# Editing a minibinder against a bacterial YqcC-like domain-containing protein

Target sequence: MPDCTESDFTALRAMLIQLEAIESELRCMGLWSLQPPSAGALSSETPFACDAMPLEMWLQWIFLPRMRETLRQNIRPPAACHVHAYAAHVFVTHGVAAKPLVQAIRGFDERFAVWVERV

Starting binder: SSVRELLQEAVRRVEEKAKKEPVLAIIMEEIEGYKIIVMKDKEDGLYAVYAKKDGKVVYGHEPFKMISREEALRLINQ

Folding the sequences together gives this model.
Amino acid sequence: MPDCTESDFTALRAMLIQLEAIESELRCMGLWSLQPPSAGALSSETPFACDAMPLEMWLQWIFLPRMRETLRQNIRPPAACHVHAYAAHVFVTHGVAAKPLVQAIRGFDERFAVWVERV
Amino acid sequence: SSVRELLQEAVRRVEEKAKKEPVLAIIMEEIEGYKIIVMKDKEDGLYAVYAKKDGKVVYGHEPFKMISREEALRLINQ
Repeated sequence: MPDCTESDFTALRAMLIQLEAIESELRCMGLWSLQPPSAGALSSETPFACDAMPLEMWLQWIFLPRMRETLRQNIRPPAACHVHAYAAHVFVTHGVAAKPLVQAIRGFDERFAVWVERV
Repeated sequence: SSVRELLQEAVRRVEEKAKKEPVLAIIMEEIEGYKIIVMKDKEDGLYAVYAKKDGKVVYGHEPFKMISREEALRLINQ
């Protein structure tokens, strides 16, 4: 039987590649910010900080750092994530230019859900 | 109206709004001292549910996820 450890490394690597794709697309779209959000915005507990900052800032300053740390420490979080629907909604105004970003977010959501629910 | 009733009504309104939205419907409002946010993902039928009063979260779940309709109603009816 193949080693489950090798399959686990493949899944973690694929998710890290998706996170890098998300950052790359944000940069290509000119959405990577030079200034962090305020401390108040960073403490938001609303879904996706939807009332406190644009989604691209939430992705850069909250989502990417947290997911990168979670995966590098191999810490299984208490719940899967579901970001792609909100991202598709928010980035509709960017049209075709945002499709790679939304696809990368969807790819991460799907892989992460499988990884979180694996026993 | 109780926060439970406000959230139940927001769920009904988000479901009606979702019939007209291509991807996701959002109800966000401040009413009777609550800040209420409810989202519905049209494709997967998942929800986000949140209510805050006086700076304190009174209903919610992890801000990264969306939950089933059943779990959303269970949360609201606790």

All structures and binding outcomes here were predicted by computation, and none was measured.

## Mutant 1

With valine in place of Ile37, phenylalanine in place of Glu43 and lysine in place of Glu62, the binder was predicted to bind far worse than the starting design, which remained the running best. The shorter Val37, on strand 2, kept the target's Pro47 and Cys50 but lost Thr46. In the binder's loops, Phe43 traded a salt bridge to target Arg106 for packing on His84 and Ala85, and Lys62 left target Ala79 to pair with Glu45. Hydrogen bonds to the target's His82 and His89 also disappeared, so the new contacts may have come at the cost of the wider fit.

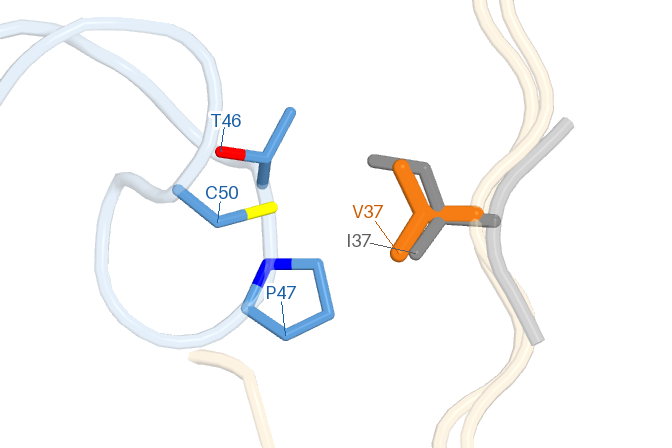
Valine in place of Ile37 near target Thr46, Pro47 and Cys50, with the old side chain gray, the new one orange and target residues blue. Only one of the repeated predictions is pictured each time, with dashes for its possible hydrogen bonds; the text follows the consensus of the predictions, so the two can differ.

## Mutant 2

The sequence containing leucine in place of Lys35, leucine in place of Ile37 and tryptophan in place of Pro63 bound far more loosely in the prediction. Uncharged Leu35, on strand 2, could not keep the salt bridge to target Asp51, and Leu37 retained only Pro47. Trp63 reached the target's Trp58 and Phe63 but lost proline's backbone hydrogen bond with Phe48. The added aromatic packing apparently could not offset these losses.

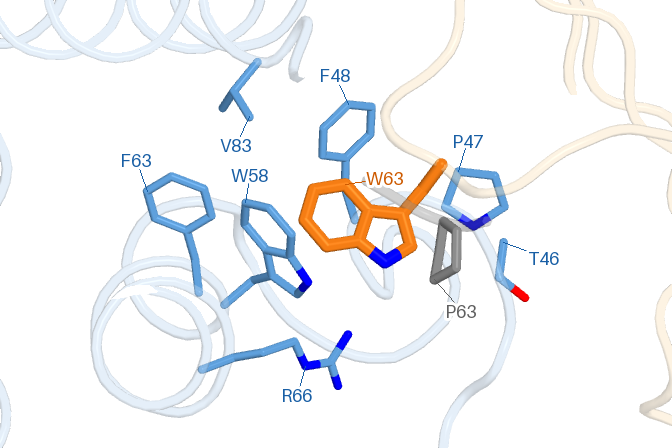
Tryptophan in place of Pro63, with target Phe48, Trp58 and Phe63.

## Mutant 3

In simulations of the complex, the variant with isoleucine in place of Val23, lysine in place of Met28 and lysine in place of Tyr59 was predicted to bind more favorably and became the running best. Loop residue Ile23, one carbon larger, kept the target's Ala88 and added His89. On strand 1, Lys28 gave up methionine's packing on target Asp51 but stayed against Cys50 and hydrogen-bonded to its backbone. Position 59 made no lasting contact before or after. Either new contact could have helped, and all three edits were carried forward.

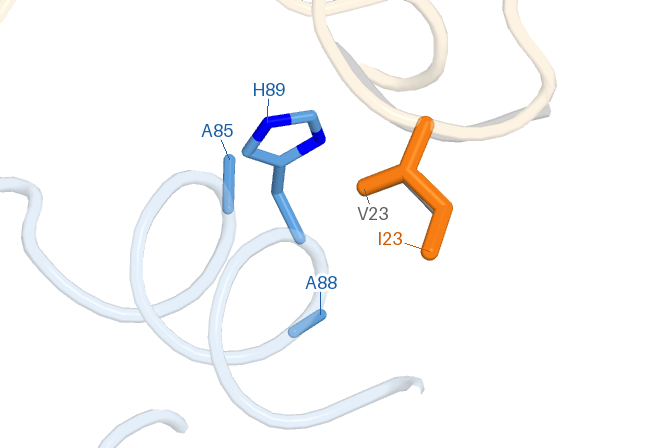
Isoleucine in place of Val23, with target Ala85, Ala88 and His89.

## Mutant 4

With asparagine in place of Asp44, aspartate in place of Glu62 and glutamine in place of Lys65, the binder was expected to bind worse than the running best. Of these loop residues, Asn44 only grazed the target's His82, where aspartate had packed. Asp62 gained a salt bridge to target Arg66, but neither it nor Gln65 kept the packing on Ala79. The binder's Lys28 also lost hold of target Cys50. One new charge pair seemed a poor exchange for several close contacts.

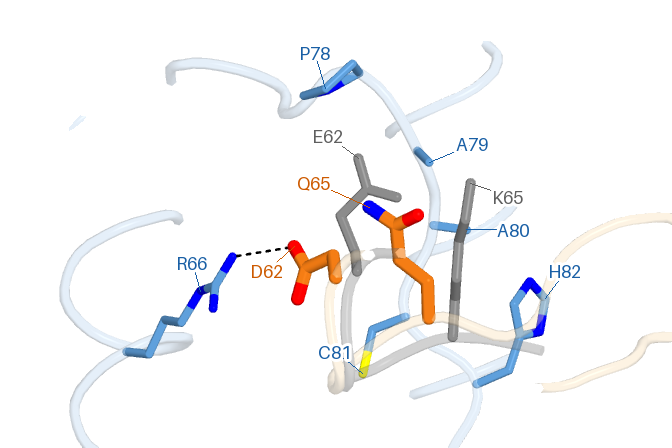
Glutamine in place of Lys65 and aspartate in place of Glu62, with target Arg66, Ala79 and Ala80.

## Mutant 5

The sequence containing glutamine in place of Leu24, phenylalanine in place of Ile26 and phenylalanine in place of Tyr50 was predicted to bind far more loosely. No reliable bound arrangement emerged, leaving only the old contacts as clues. On strand 1, Leu24 had rested on the target's Ala85, Tyr86 and His89, and Ile26 on Tyr86. Polar glutamine and a bulky ring may have suited that patch poorly. Strand 3 also lost the hydroxyl of Tyr50, a residue that had lain across target Glu45, Thr46 and Pro47.

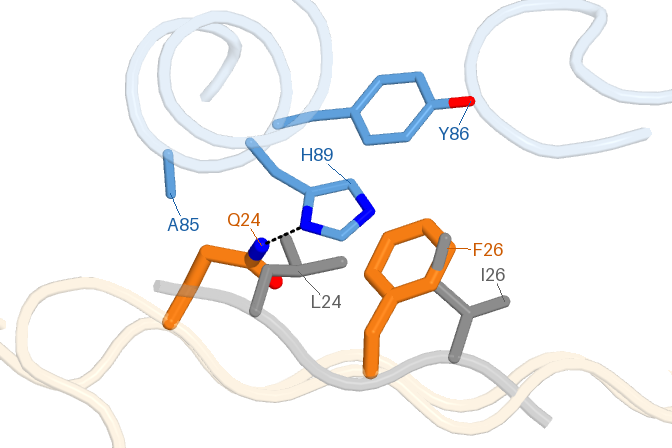
Glutamine in place of Leu24 and phenylalanine in place of Ile26, with target Ala85, Tyr86 and His89.

## Mutant 6

In the modelled complex, the variant with valine in place of Ala48, lysine in place of Val57 and leucine in place of Lys65 bound about as favorably as the running best, and was not kept. Val48, on strand 3, packed on target Pro47 as alanine had. Lys57, on strand 4, scarcely met target Glu45 despite its opposite charge, while Leu65 moved from Ala79 to Ala80 and Cys81. The gains and losses may simply have balanced.

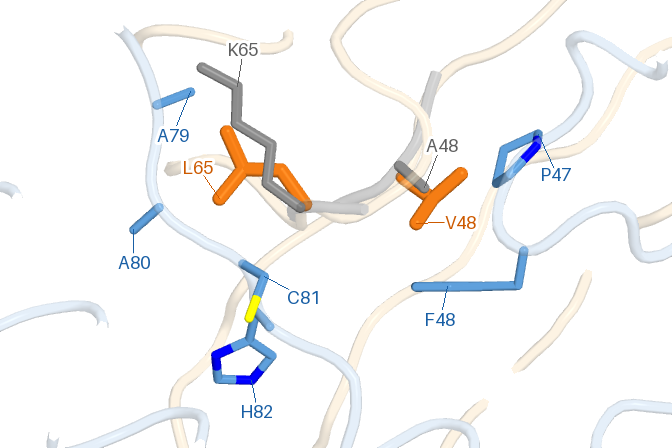
Leucine in place of Lys65 and valine in place of Ala48, with target Pro47, Ala80 and Cys81.

## Mutant 7

With asparagine in place of Ile37, tryptophan in place of Met39 and aspartate in place of Glu43, predicted binding was far worse. The binder could not be placed with confidence. Ile37 had covered the target's Thr46 and Cys50, and its strand neighbor Met39 had fitted against Pro47, Phe48, Cys50 and Tyr86. A polar amide and a large rigid ring plausibly disrupted this mostly nonpolar contact. Asp43 kept the charge that had paired with target Arg106, but with less reach.

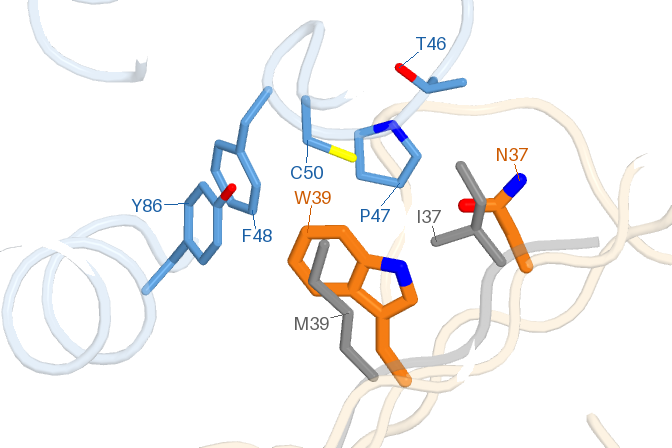
Tryptophan in place of Met39 and asparagine in place of Ile37, with target Pro47, Phe48, Cys50 and Tyr86.

## Mutant 8

The sequence containing arginine in place of Ile23, tryptophan in place of Tyr50 and proline in place of Val57 bound with roughly unchanged tightness in the prediction, so the running best stood. Arg23 left the target's Ala88 and His89 to pack on Ala85 and hydrogen-bond to His84, but the like charge of nearby Arg106 may have cancelled any benefit. Trp50 still covered target Thr46 and Pro47, while both it and Pro57 lost their packing on Glu45, which suggested that contact was dispensable.

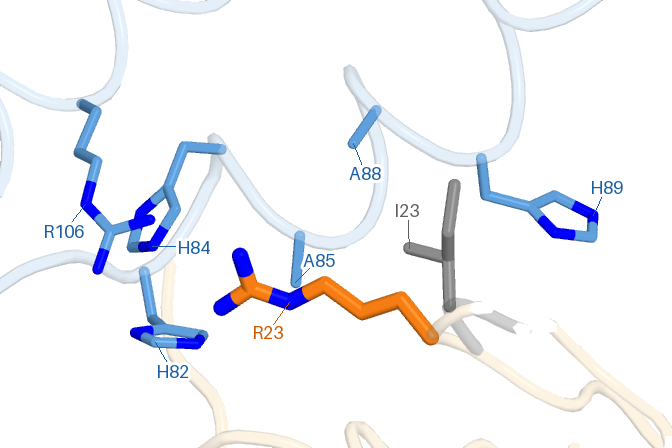
Arginine in place of Ile23, with target His84, Ala85 and Arg106.

## Mutant 9

In simulations, the variant with tyrosine in place of Glu43, methionine in place of Lys65 and tyrosine in place of Met66 was predicted to bind far less favorably than the running best. No dependable complex was obtained. Flexible Met66 had packed from its loop against the target's Phe48 and His82, where a stiff ring may not have fitted. The edits also removed the charge facing target Arg106 and changed the side chain on Ala79, so the cause was uncertain.

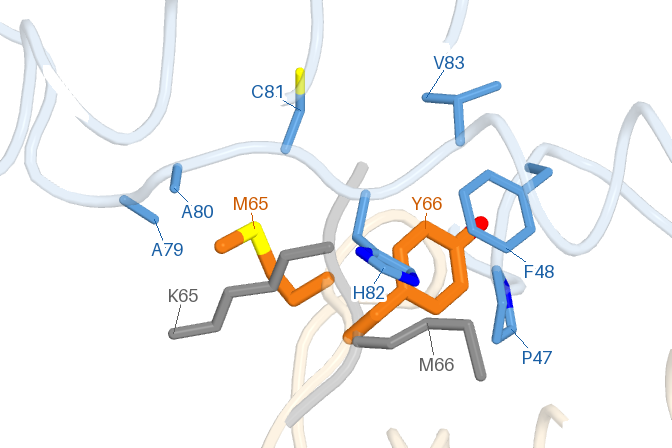
Tyrosine in place of Met66 and methionine in place of Lys65, laid onto the earlier design's pose near target Phe48, Ala79 and His82.

## Mutant 10

With valine in place of Ala18, tyrosine in place of Phe64 and serine in place of Lys65, the binder was predicted to bind better, and this mutant became the running best. Tyr64 kept phenylalanine's packing on the target's Trp58, Phe63 and Met67 and its backbone hydrogen bond with His82, while exchanging Ile62 and Arg66 for Ala79, Ala80 and Cys81. Small, polar Ser65 gave up packing on target Ala79 and hydrogen-bonded to the backbone of Ala80. Together they may have seated the binder's loop more closely against the target's. Helix position 18 had no steady contact either way, and the contributions could not be separated.

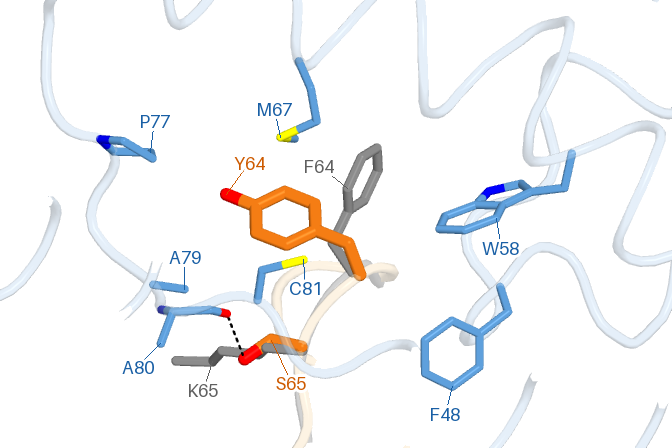
Tyrosine in place of Phe64 and serine in place of Lys65, with target Trp58, Met67, Ala80 and Cys81.

## Mutant 11

The sequence containing tyrosine in place of Ile23, glutamate in place of Ala48 and asparagine in place of Tyr50 was computed to bind more loosely. Tyr23 added the target's Val92 to its contacts with Ala88 and His89. However, Glu48 set a charge against nonpolar target Pro47, and the smaller Asn50 lost Glu45 and Thr46. The binder's Ile37 and Met39 also shed contacts along this target loop, suggesting that thinner cover there outweighed the extra reach at position 23.

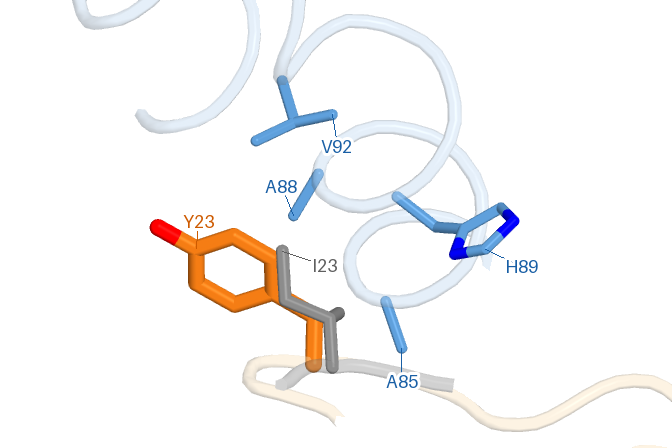
Tyrosine in place of Ile23, with target Ala88, His89 and Val92.

## Mutant 12

In the modelled complex, the variant with tryptophan in place of Leu24, arginine in place of Lys35 and tyrosine in place of Ser65 bound far less favorably than the running best. Its placement was unreliable. Large rings may have crowded Leu24's site on the target's Ala85, Tyr86 and His89, or Ser65's site beside Ala80. Arg35 preserved the charge that had paired with target Asp51, though in a bulkier group.

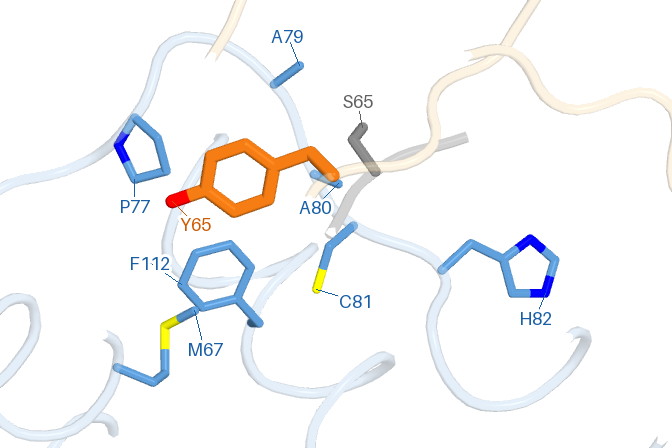
Tyrosine in place of Ser65, with target Ala79, Ala80 and Cys81.

## Mutant 13

With tyrosine in place of Leu24, arginine in place of Lys35 and asparagine in place of Leu46, the binder was expected to bind far worse. Again no trustworthy arrangement appeared. Tyrosine may have been too large for Leu24's site, where the binder had also made a backbone hydrogen bond to target His89. Asn46 removed a nonpolar side chain from strand 3 that had packed on target His82. Arg35, shared with the previous mutant, was another possible cause.

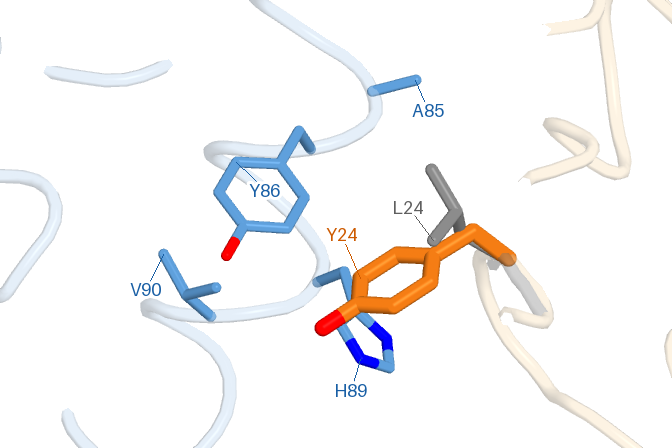
Tyrosine in place of Leu24, laid onto the earlier design's pose near target Ala85, Tyr86 and His89.

## Mutant 14

The sequence containing valine in place of Ile26, tyrosine in place of Glu43 and threonine in place of Val57 bound about as tightly in the prediction, and was not carried forward. Val26 only brushed the target's Tyr86 and His89, as isoleucine had in the running best. Thr57 turned packing on target Glu45 into a hydrogen bond. Tyr43 lost the Arg106 salt bridge and found no lasting partner. That bridge therefore seemed inessential, making the other edits the likelier causes in mutants 1, 7 and 9.

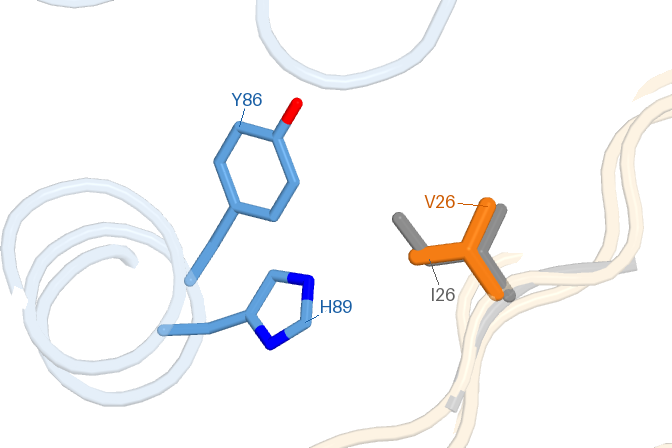
Valine in place of Ile26, with target Tyr86 and His89.

## Mutant 15

In simulations, the variant with histidine in place of Lys28, arginine in place of Lys35 and arginine in place of Glu43 was computed to bind far less favorably than the running best. No convincing complex formed. Histidine may have been too short to keep lysine's hydrogen bond to the target's Cys50 backbone, and Arg43 could have been repelled by target Arg106. Arg35 had now accompanied three large drops, hinting that charge alone was not enough opposite target Asp51, although it was never tested by itself.

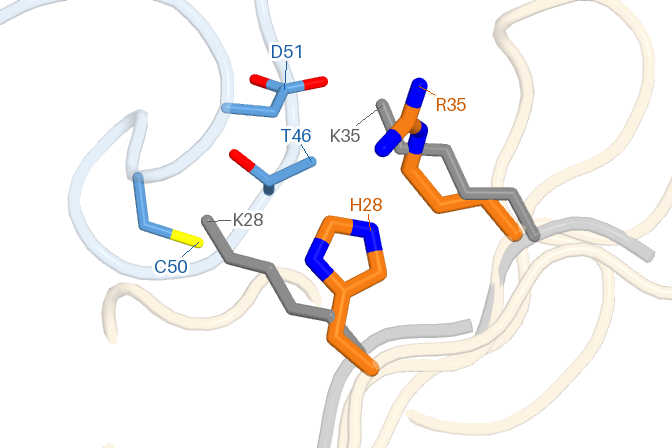
Histidine in place of Lys28 and arginine in place of Lys35, laid onto the earlier design's pose near target Thr46, Cys50 and Asp51.

## Mutant 16

With glutamate in place of Ile23, tyrosine in place of Asp44 and glycine in place of Pro63, predicted binding was worse. Glu23 kept the target's Ala88 but lost His89. Tyr44 kept target His82, added His84 and hydrogen-bonded to Arg106. Gly63 lost the backbone hydrogen bond with target Phe48, as tryptophan had in mutant 2, suggesting that proline's rigidity held the loop in position for it.

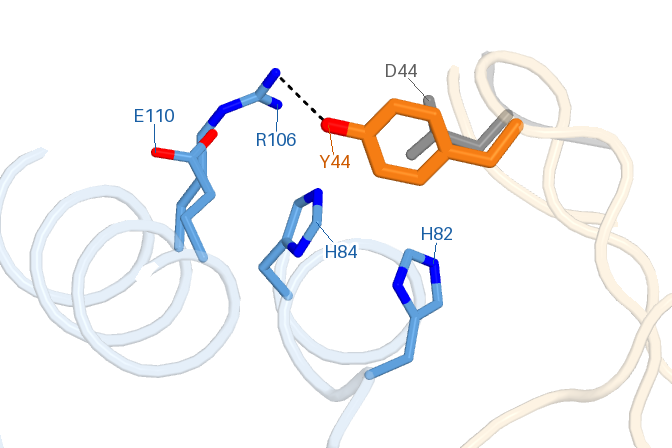
Tyrosine in place of Asp44, with target His82, His84 and Arg106.

## The overall best design

Mutant 10 was the best design, with a confidently modelled interface and far better predicted binding than the start. It carried Ile23, Lys28 and Lys59 from mutant 3, plus Val18, Tyr64 and Ser65.

Final sequence: SSVRELLQEAVRRVEEKVKKEPILAIIKEEIEGYKIIVMKDKEDGLYAVYAKKDGKVVKGHEPYSMISREEALRLINQ

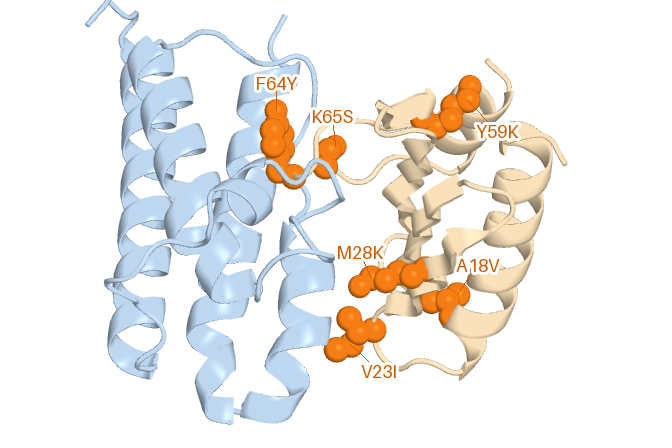
The whole final complex, with the target pale blue, the binder pale orange and side chains that differ from the start as orange spheres.

## What this target wanted from a binder

Because edits always came in groups, these preferences were inferences. The predictions favored medium-sized nonpolar side chains on the binder's strands: Leu24 against the target's Ala85, Tyr86 and His89, and Ile37 and Met39 over its loop from Thr46 to Cys50. They also favored Lys35 opposite target Asp51. Every mutant that changed one of these four fared far worse. Small nonpolar residues at binder position 48 and tyrosine or tryptophan at 50 appeared to suit target Pro47.

In the binder's loop, the predictions favored Pro63 for the backbone bond with target Phe48, an aromatic residue at 64 against Trp58, Phe63 and Met67, and Met66 on Phe48 and His82. The improvements came with modest additions: Ile23 and Tyr64 reaching further surface, and Lys28 and Ser65 hydrogen-bonding to the target's backbone. Binder positions 26, 43 and 57 tolerated some substitutions.

The predictions argued against large rings at binder positions 24, 39, 65 and 66, polar replacements at 24, 37, 46 and 48, and gaining a new salt bridge or aromatic contact at the expense of established packing and backbone hydrogen bonds.